The starting design is a 75-residue minibinder that lays two helices across a set of strands in its target, an ester cyclase from Flavobacteriaceae. All structures here are computed rather than measured, as is every verdict on whether a mutation helps binding, hurts it or leaves it alone.

Starting design: SNYRPILNIALEILENADISDDLITLLLSIIHLLAKQYKFTKEERDRVRRVLEKHSKVDPKLQKEIIEAMEKLAQ

Target: METTVENNKQILKRLIDEAFNKRNLEILEEVLHPEFINHQEVFPLEAKKGPDVFRELYSKFFEIFPDVQAEYHHIIAEVDYVMARDTITGTNNGELMGNPPTGKEVAFEVFHLYRIKDGKLIERWGLTDDLGLMKQLGVINE

Predicted structure:
Amino acid sequence: METTVENNKQILKRLIDEAFNKRNLEILEEVLHPEFINHQEVFPLEAKKGPDVFRELYSKFFEIFPDVQAEYHHIIAEVDYVMARDTITGTNNGELMGNPPTGKEVAFEVFHLYRIKDGKLIERWGLTDDLGLMKQLGVINE
Amino acid sequence: SNYRPILNIALEILENADISDDLITLLLSIIHLLAKQYKFTKEERDRVRRVLEKHSKVDPKLQKEIIEAMEKLAQ
């Protein structure tokens, strides 16, 4: 039981530390289930399930924010869920939310919750502080 | 963006699972951020209120902030 909880936390830590922060996208098949689905529509994607969803999503993130990094603050694993709150930092050098690049540095929070099956992430629900992000980009007034 | 999937899973977990106070607080933090950004329907607000009542001893300040945020956007 403790081993399973710690394993579930480590899966999410690998996703963040290796795939997102170090750009090591080859590990996505190790941490994401073949049937993986992301319930948060962040960008329009061609991939609909499995590790290719995050391969495409992360690649778009890296184009928009070439220096992007995530810092997770709380990882909680209970039952078959693992979840985290991350601070995402980066510089906006690509089109985002229908707006041209702003060149501005941003720091925004993302909450994400995953369900685990067969030792891999199989479902994701996510929430981005969109209002905070838009204010930092200067797209809307404070 | 469609907030309903994450609102619904957060509420489902809060309604049906026997979970730690830490997880309750994290899920309530998600609901709080949603309530600040999105106008919930009456049914969603009622569901949130029932969940807050169920977990009333966990983080009462955050619970008050959630109610205030929902009511602010509902007007």
């Amino acid at each position: 039981m403790e081993t399973t909880v710690e394993n579930n936390k480590q899966i999410l830590k690998r996703l963040i530390d290796e795939a997102f922060n170090k750009r090591n996208l080859e590990i996505l098949e190790e941490v994401l289930h073949p049937e993986f689905i992301n319930h948060q529509e962040v960008f329009p994607l061609e991939a609909k399930k499995g590790p290719d969803v995050f391969r495409e999503l992360y690649s778009k993130f890296f184009e928009i924010f070439p220096d992007v990094q995530a810092e997770y603050h709380h990882i909680i694993a209970e039952v078959d869920y693992v979840m985290a709150r991350d601070t995402i930092t980066g510089t906006n050098n690509g089109e985002l939310m229908g707006n041209p690049p702003t060149g501005k540095e941003v720091a925004f929070e993302v909450f994400h919750l995953y369900r685990i099956k067969d030792g891999k992430l199989i479902e994701r629900w996510g929430l981005t502080d969109d209002l905070g992000l838009m204010k930092q980009l200067g797209v809307i007034n404070e | 963006s469609n907030y309903r999937p994450i609102l619904n899973i957060a509420l489902e977990i809060l309604e049906n699972a026997d979970i730690s106070d830490d997880l309750i607080t994290l899920l309530l933090s998600i609901i709080h951020l949603l309530a600040k950004q999105y106008k919930f329907t009456k049914e969603e607000r009622d569901r949130v209120r029932r969940v807050l009542e169920k977990h009333s001893k966990v983080d009462p300040k955050l619970q008050k902030e959630i109610i205030e945020a929902m009511e602010k956007l509902a007007q």

On the binder's first helix, I6 rests against target W125, G126 and L127, while I9 and I13 meet target Y81. In the following loop, binder S20 hydrogen-bonds to target E78. The second helix sets L23, L26, S29, I30, L33 and L34 along a hydrophobic stretch formed by target I76, M83, F111 and L127, and binder Q37 hydrogen-bonds to the backbone of target D130 and L131.

Q: What does S20Y/D22M do to the starting design?

A: Predicted binding is far weaker, so the start remains the running best. Binder Y20 keeps the backbone hydrogen bond to target E78 but trades serine's side-chain bond for packing. Binder M22 leans on target I76, which aspartate only grazed, and binder I9 loses target Y81. The missing hydrogen bond is a plausible cost, though the trial does not separate the two mutations.

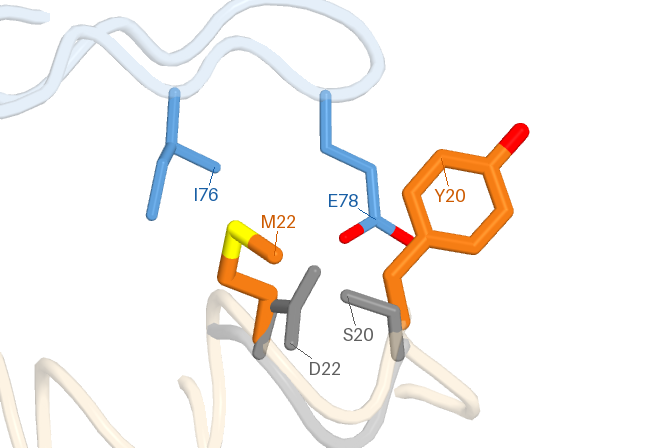
S20Y/D22M beside target I76 and E78, with old side chains in gray, new ones in orange and target residues in blue. Dashes in these pictures mark polar contacts in a single prediction; the discussion ignores those that don't recur across predictions.

Q: How does I6Q/A17L compare with the start?

A: The modelled interface improves, and this becomes the running best. Where isoleucine offered only packing, binder Q6 hydrogen-bonds to the backbone of target H39 and G126 while staying against W125. In the loop, binder L17 reaches target Y81, whereas alanine had no lasting contact. Either the amide's pairing with backbone groups or the added cover on an aromatic ring could account for the gain.

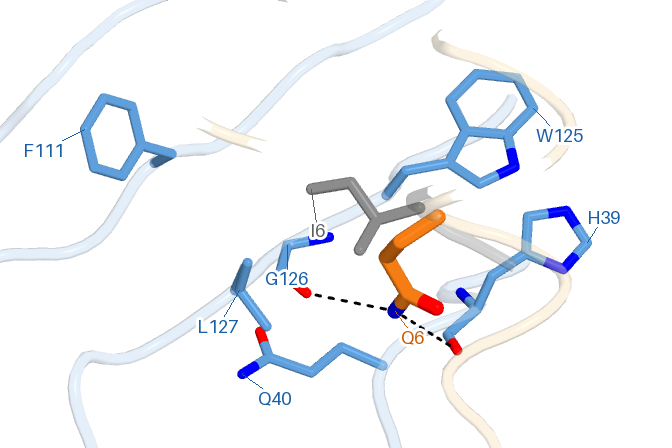
I6Q among target H39, Q40, W125, G126 and L127.

Q: With Q6 and L17 in place, what follows from Q6A?

A: Predicted affinity decreases, and Q6 stays. Alanine cannot make the side-chain hydrogen bonds to target H39 and G126, and it only brushes W125 and G126. This single mutation shows that glutamine contributes more than a methyl group does here, probably through both its reach and its polar tip.

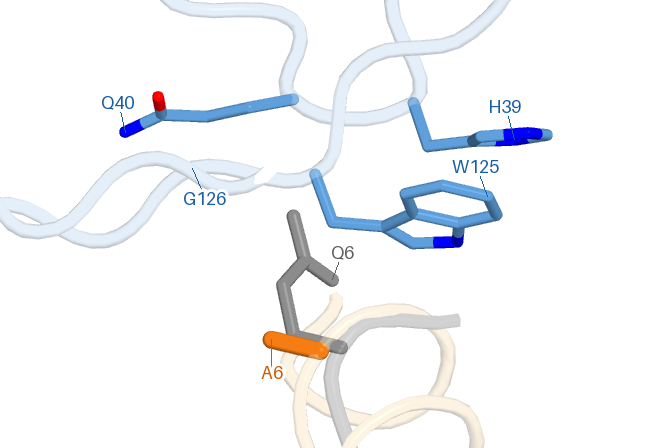
Q6A near target H39, Q40, W125 and G126.

Q: What is the effect of I30V, in the middle of the second helix?

A: The variant is predicted to bind more tightly and becomes the running best. Binder I30 lay against target M83 and F111, whereas V30 lies against F111 and L127. Valine keeps the branched hydrocarbon character with one carbon fewer and may let the helix settle differently, but the exchange of partners does not itself explain the gain.

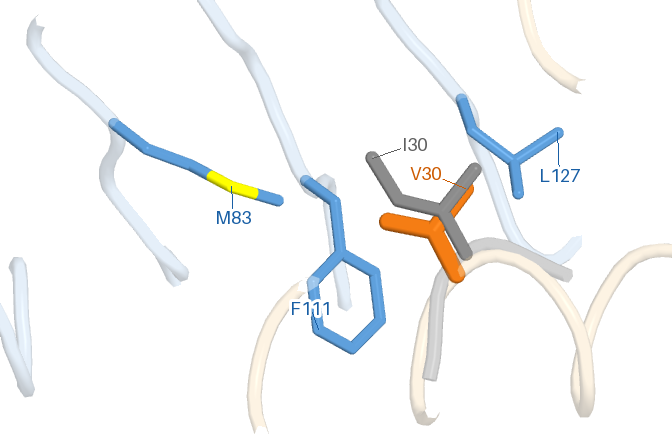
I30V with target M83, F111 and L127.

Q: One turn further along, how does L34S fare?

A: Predicted binding is about the same, and the running best keeps L34. Serine gives up most of leucine's contact with target L127. Binder V30 also loses that residue, while binder Q6 loses its bond to target H39 and gains packing on G126. Close hydrophobic contact from position 34 appears to be dispensable.

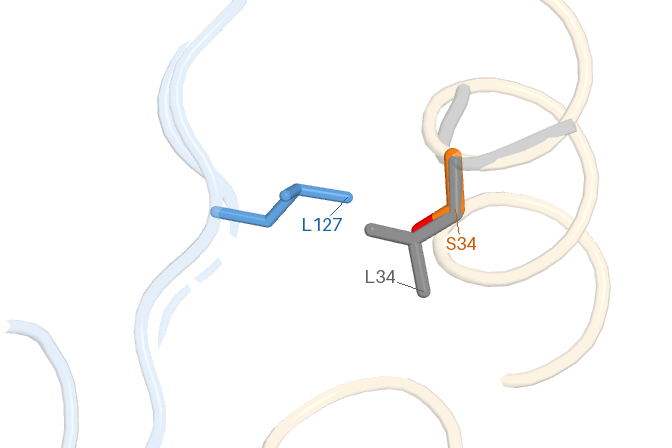
L34S next to target L127.

Q: What happens with D22E, near the beginning of the second helix?

A: Predicted affinity hardly moves, so D22 is retained. Both acidic side chains only skim target I76. The extra methylene preserves the charge and finds no new partner, as one might expect at the rim of an interface.

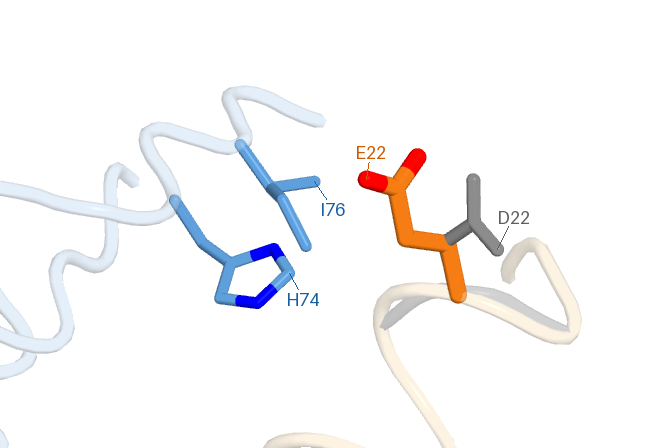
D22E alongside target H74 and I76.

Q: How does the running best respond to L34W?

A: The modelled interface deteriorates sharply, and the mutation is dropped. Tryptophan contacts target L127 as leucine did. Nearby, binder L33 loses target D129, although binder Q6 and V30 gain packing on target G126 and M83, respectively. These small shifts hardly explain so large a loss; the bulky ring system may disturb how the helix sits.

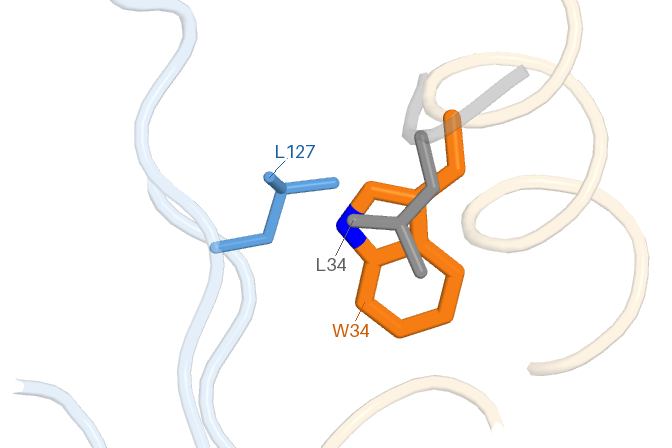
L34W beside target L127.

Q: What comes of L23P/L34M?

A: This pair is predicted to bind much more weakly and is not kept. Binder P23 still meets target I76, E78 and M83, and M34 still meets target L127. However, binder S20 loses its backbone bond to target E78, against which binder I19 now rests, and binder V30 leaves target L127. Proline restricts the backbone and lacks an amide hydrogen, so it could distort the junction of loop and helix, though this trial alone cannot assign blame.

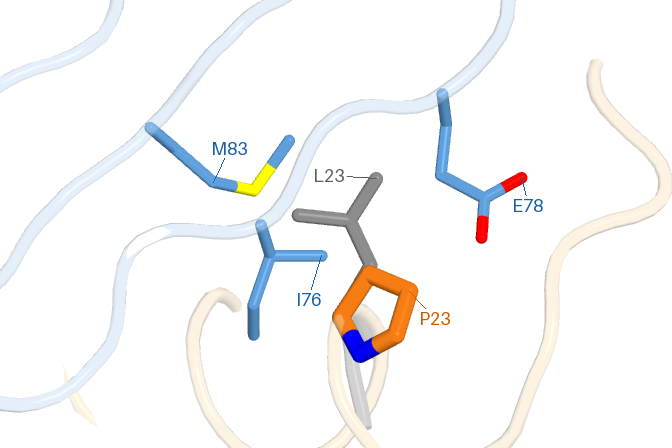
L23P with target I76, E78 and M83.

Q: Where does L34Y stand against the running best?

A: Predicted binding is weaker, and leucine stays. Tyrosine maintains the contact with target L127, but binder V30 loses its own. Since V30 also lost that contact with L34S at no evident cost, ring bulk is the likelier problem. That reading fits the heavier penalty for the larger tryptophan.

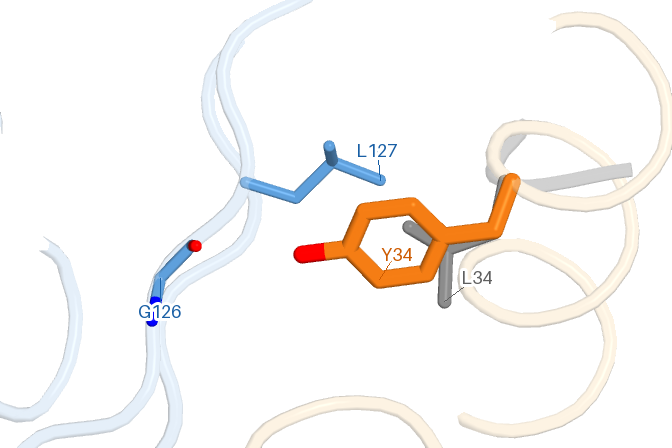
L34Y near target G126 and L127.

Q: What does L23M/L34M do?

A: The modelled interface holds roughly level, and the running best is unchanged. Binder M23 keeps target I76 and E78 but not M83, while binder V30 shifts from target L127 to M83, perhaps compensating. Binder M34 stays on target L127. This variant differs from L23P/L34M only at position 23, which points to proline as the cause of that earlier loss.

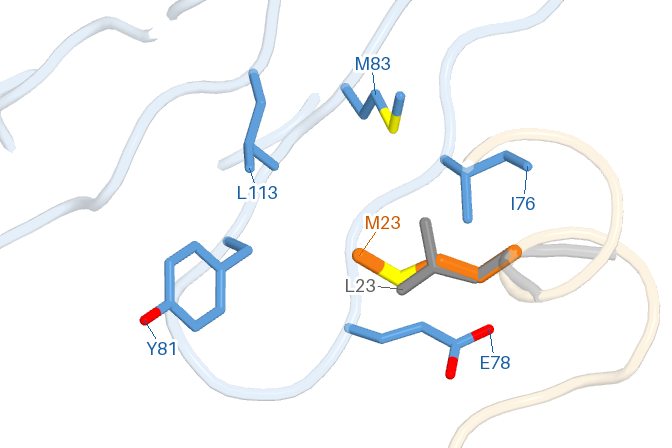
L23M among target I76, E78, Y81, M83 and L113.

Q: How does I9L/L26S, with one mutation in each helix, turn out?

A: Predicted affinity decreases steeply, and neither mutation is carried forward. Binder L9 has the same target partners as isoleucine: Y81, L113 and W125. Binder S26 retains target M83 but loses I76. Elsewhere, binder Q6, L17 and L23 lose their links to target H39, Y81 and M83, respectively. A small polar residue probably covers this greasy patch poorly, but altered branching at position 9 may also matter.

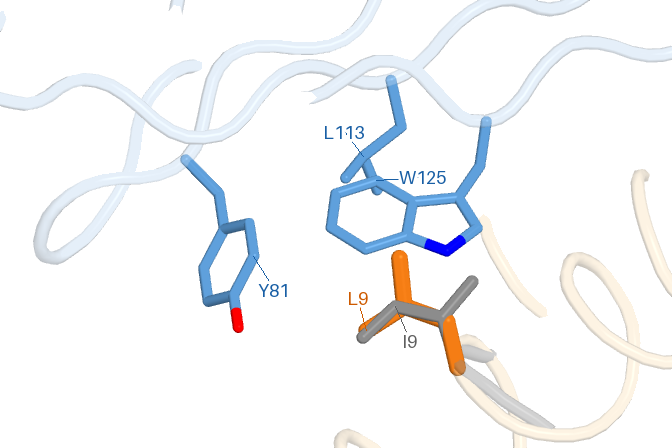
I9L beside target Y81, L113 and W125.

Q: What is the result of L23Y/L27Y?

A: Binding is predicted to be far weaker, so both leucines remain. In the running best, binder L23 sits on target I76, E78 and M83, and binder L27 also touches that methionine. The double mutant cannot be placed reliably on the target, leaving its contacts unknown. Two aromatic rings a turn apart may simply need more room than is available.

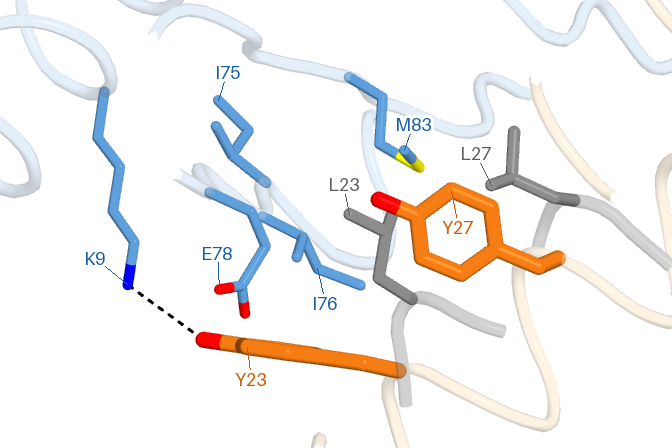
L23Y/L27Y with target K9, I75, I76, E78 and M83.

Q: How does I9V/V30M fare?

A: Predicted affinity increases, and both mutations enter the running best. Binder V9 lets go of target Y81 but keeps L113 and W125. Binder M30 spans target M83, F111 and L127, combining the partners of isoleucine and valine at this position, and binder Q37 gains contact with target D129. A long, flexible, nonpolar side chain seems well suited to bridging the patch, although neither mutation is tested alone.

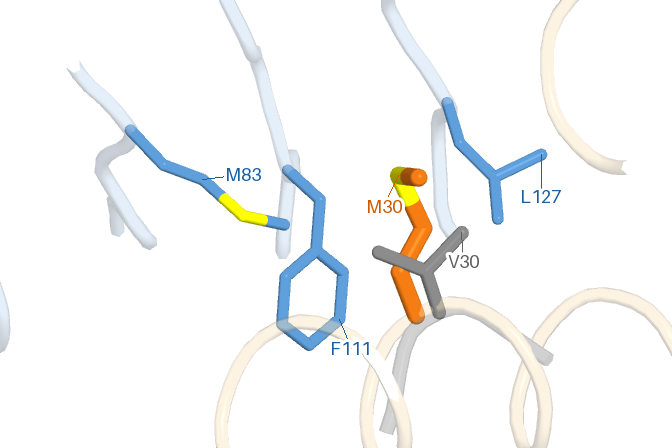
V30M with target M83, F111 and L127.

Q: With V9 and M30 carried forward, what does L27P do?

A: The modelled interface deteriorates badly, and L27 is kept. Proline retains only a trace of leucine's contact with target M83. Binder M30 loses that residue too, and binder S20 no longer hydrogen-bonds to target E78. New contacts, including binder L26 with target A84 and binder M30 with target L113, suggest a shifted fit, as could happen if proline bends the helix.

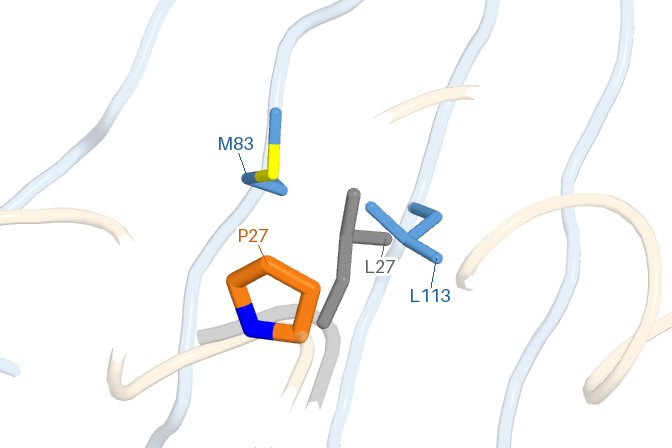
L27P near target M83 and L113.

Q: What follows from D22Q/Y38N?

A: Predicted binding is essentially unchanged, and the pair is not adopted. Binder Q22 grazes target I76 just as aspartate does. In the loop after the second helix, binder Y38 lightly touched target L127 and D130, while N38 has no persistent partner. Neither the charge at 22 nor the ring at 38 appears important.

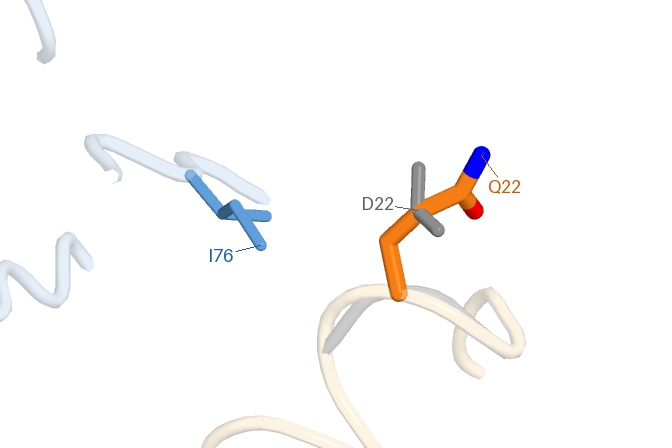
D22Q beside target I76.

Q: How does Q6F/Q37M compare with the running best?

A: It is predicted to bind more weakly, so both glutamines stay. Binder F6 lies against target Q40, W125, G126 and L127 but cannot hydrogen-bond to H39 or G126. Binder M37 contacts target L127, giving up glutamine's bonds to the backbone of target T128, D130 and L131. Nonpolar packing apparently fails to replace these polar anchors, though each mutation's share of the loss is unknown.

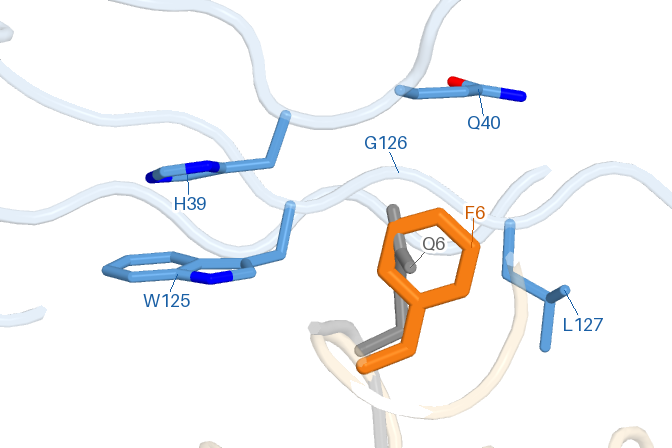
Q6F among target H39, Q40, W125, G126 and L127.

Q: What happens with L23G/M30R?

A: Predicted binding is much weaker, and the running best stands. Without a side chain, binder G23 scarcely reaches target I76, E78 and M83. Binder R30 leaves target M83 and F111, lying along L113, W125 and L127 and bonding to the W125 backbone. Binder Q37 also loses its bonds to target T128 and D130. Glycine may loosen the helix and leave a gap, while arginine brings charge into a hydrophobic area; either could be costly.

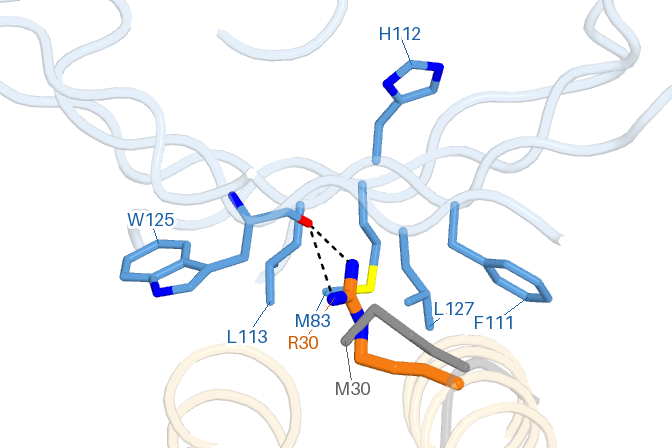
M30R among target M83, F111, L113, W125 and L127.

Q: What is the effect of L34M on its own?

A: Predicted affinity stays about level, and L34 is retained. Methionine rests on target L127 as leucine does. Together with the serine, tyrosine and tryptophan variants, this suggests a position that accepts small or flexible side chains more readily than large rings.

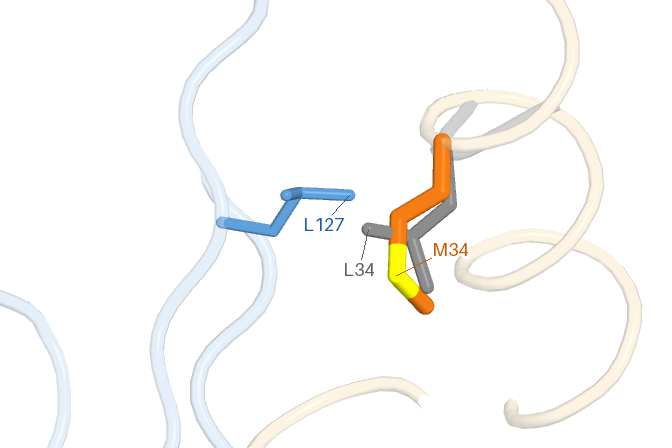
L34M next to target L127.

The best design overall carries I6Q/I9V/A17L/I30M relative to the start. Its interface is modelled with confidence, and it is predicted to bind far more tightly than the starting design.

Final design: SNYRPQLNVALEILENLDISDDLITLLLSMIHLLAKQYKFTKEERDRVRRVLEKHSKVDPKLQKEIIEAMEKLAQ

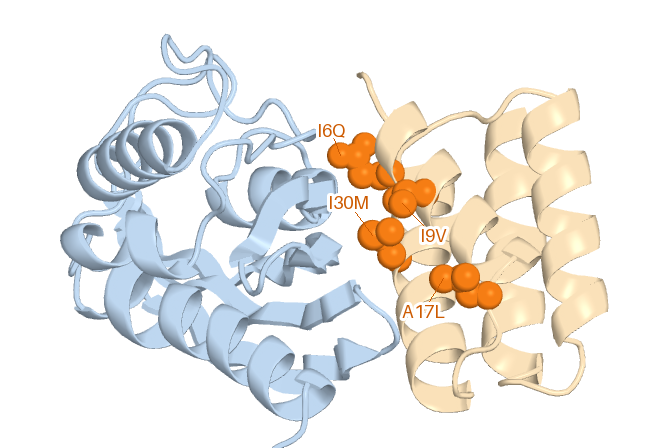
The whole final complex, with the target in pale blue, the binder in pale orange and side chains that differ from the start as orange spheres.

Against this target, the predictions favor a hydrophobic center with hydrogen bonds around it. In the center, binder positions 23, 26, 27, 30 and 33 cover target I76, M83, F111 and L127 with nonpolar, nonaromatic side chains, the best combination tried being methionine at 30 and leucine at the rest. Beside them, binder V9, I13 and L17 extend the cover over target Y81, L113 and W125. The favored polar anchors are glutamines at binder positions 6 and 37, which reach the target's backbone, and serine at 20, which pairs with target E78.

Binder positions 22 and 38 look permissive, as does 34 provided large aromatic rings are avoided. The predictions disfavor proline in the second helix and alanine at 6. On the evidence of paired mutations, they also argue against tyrosines at 20, 23 and 27, very small residues at 23 or 26, arginine at 30, and nonpolar replacements for the two glutamines.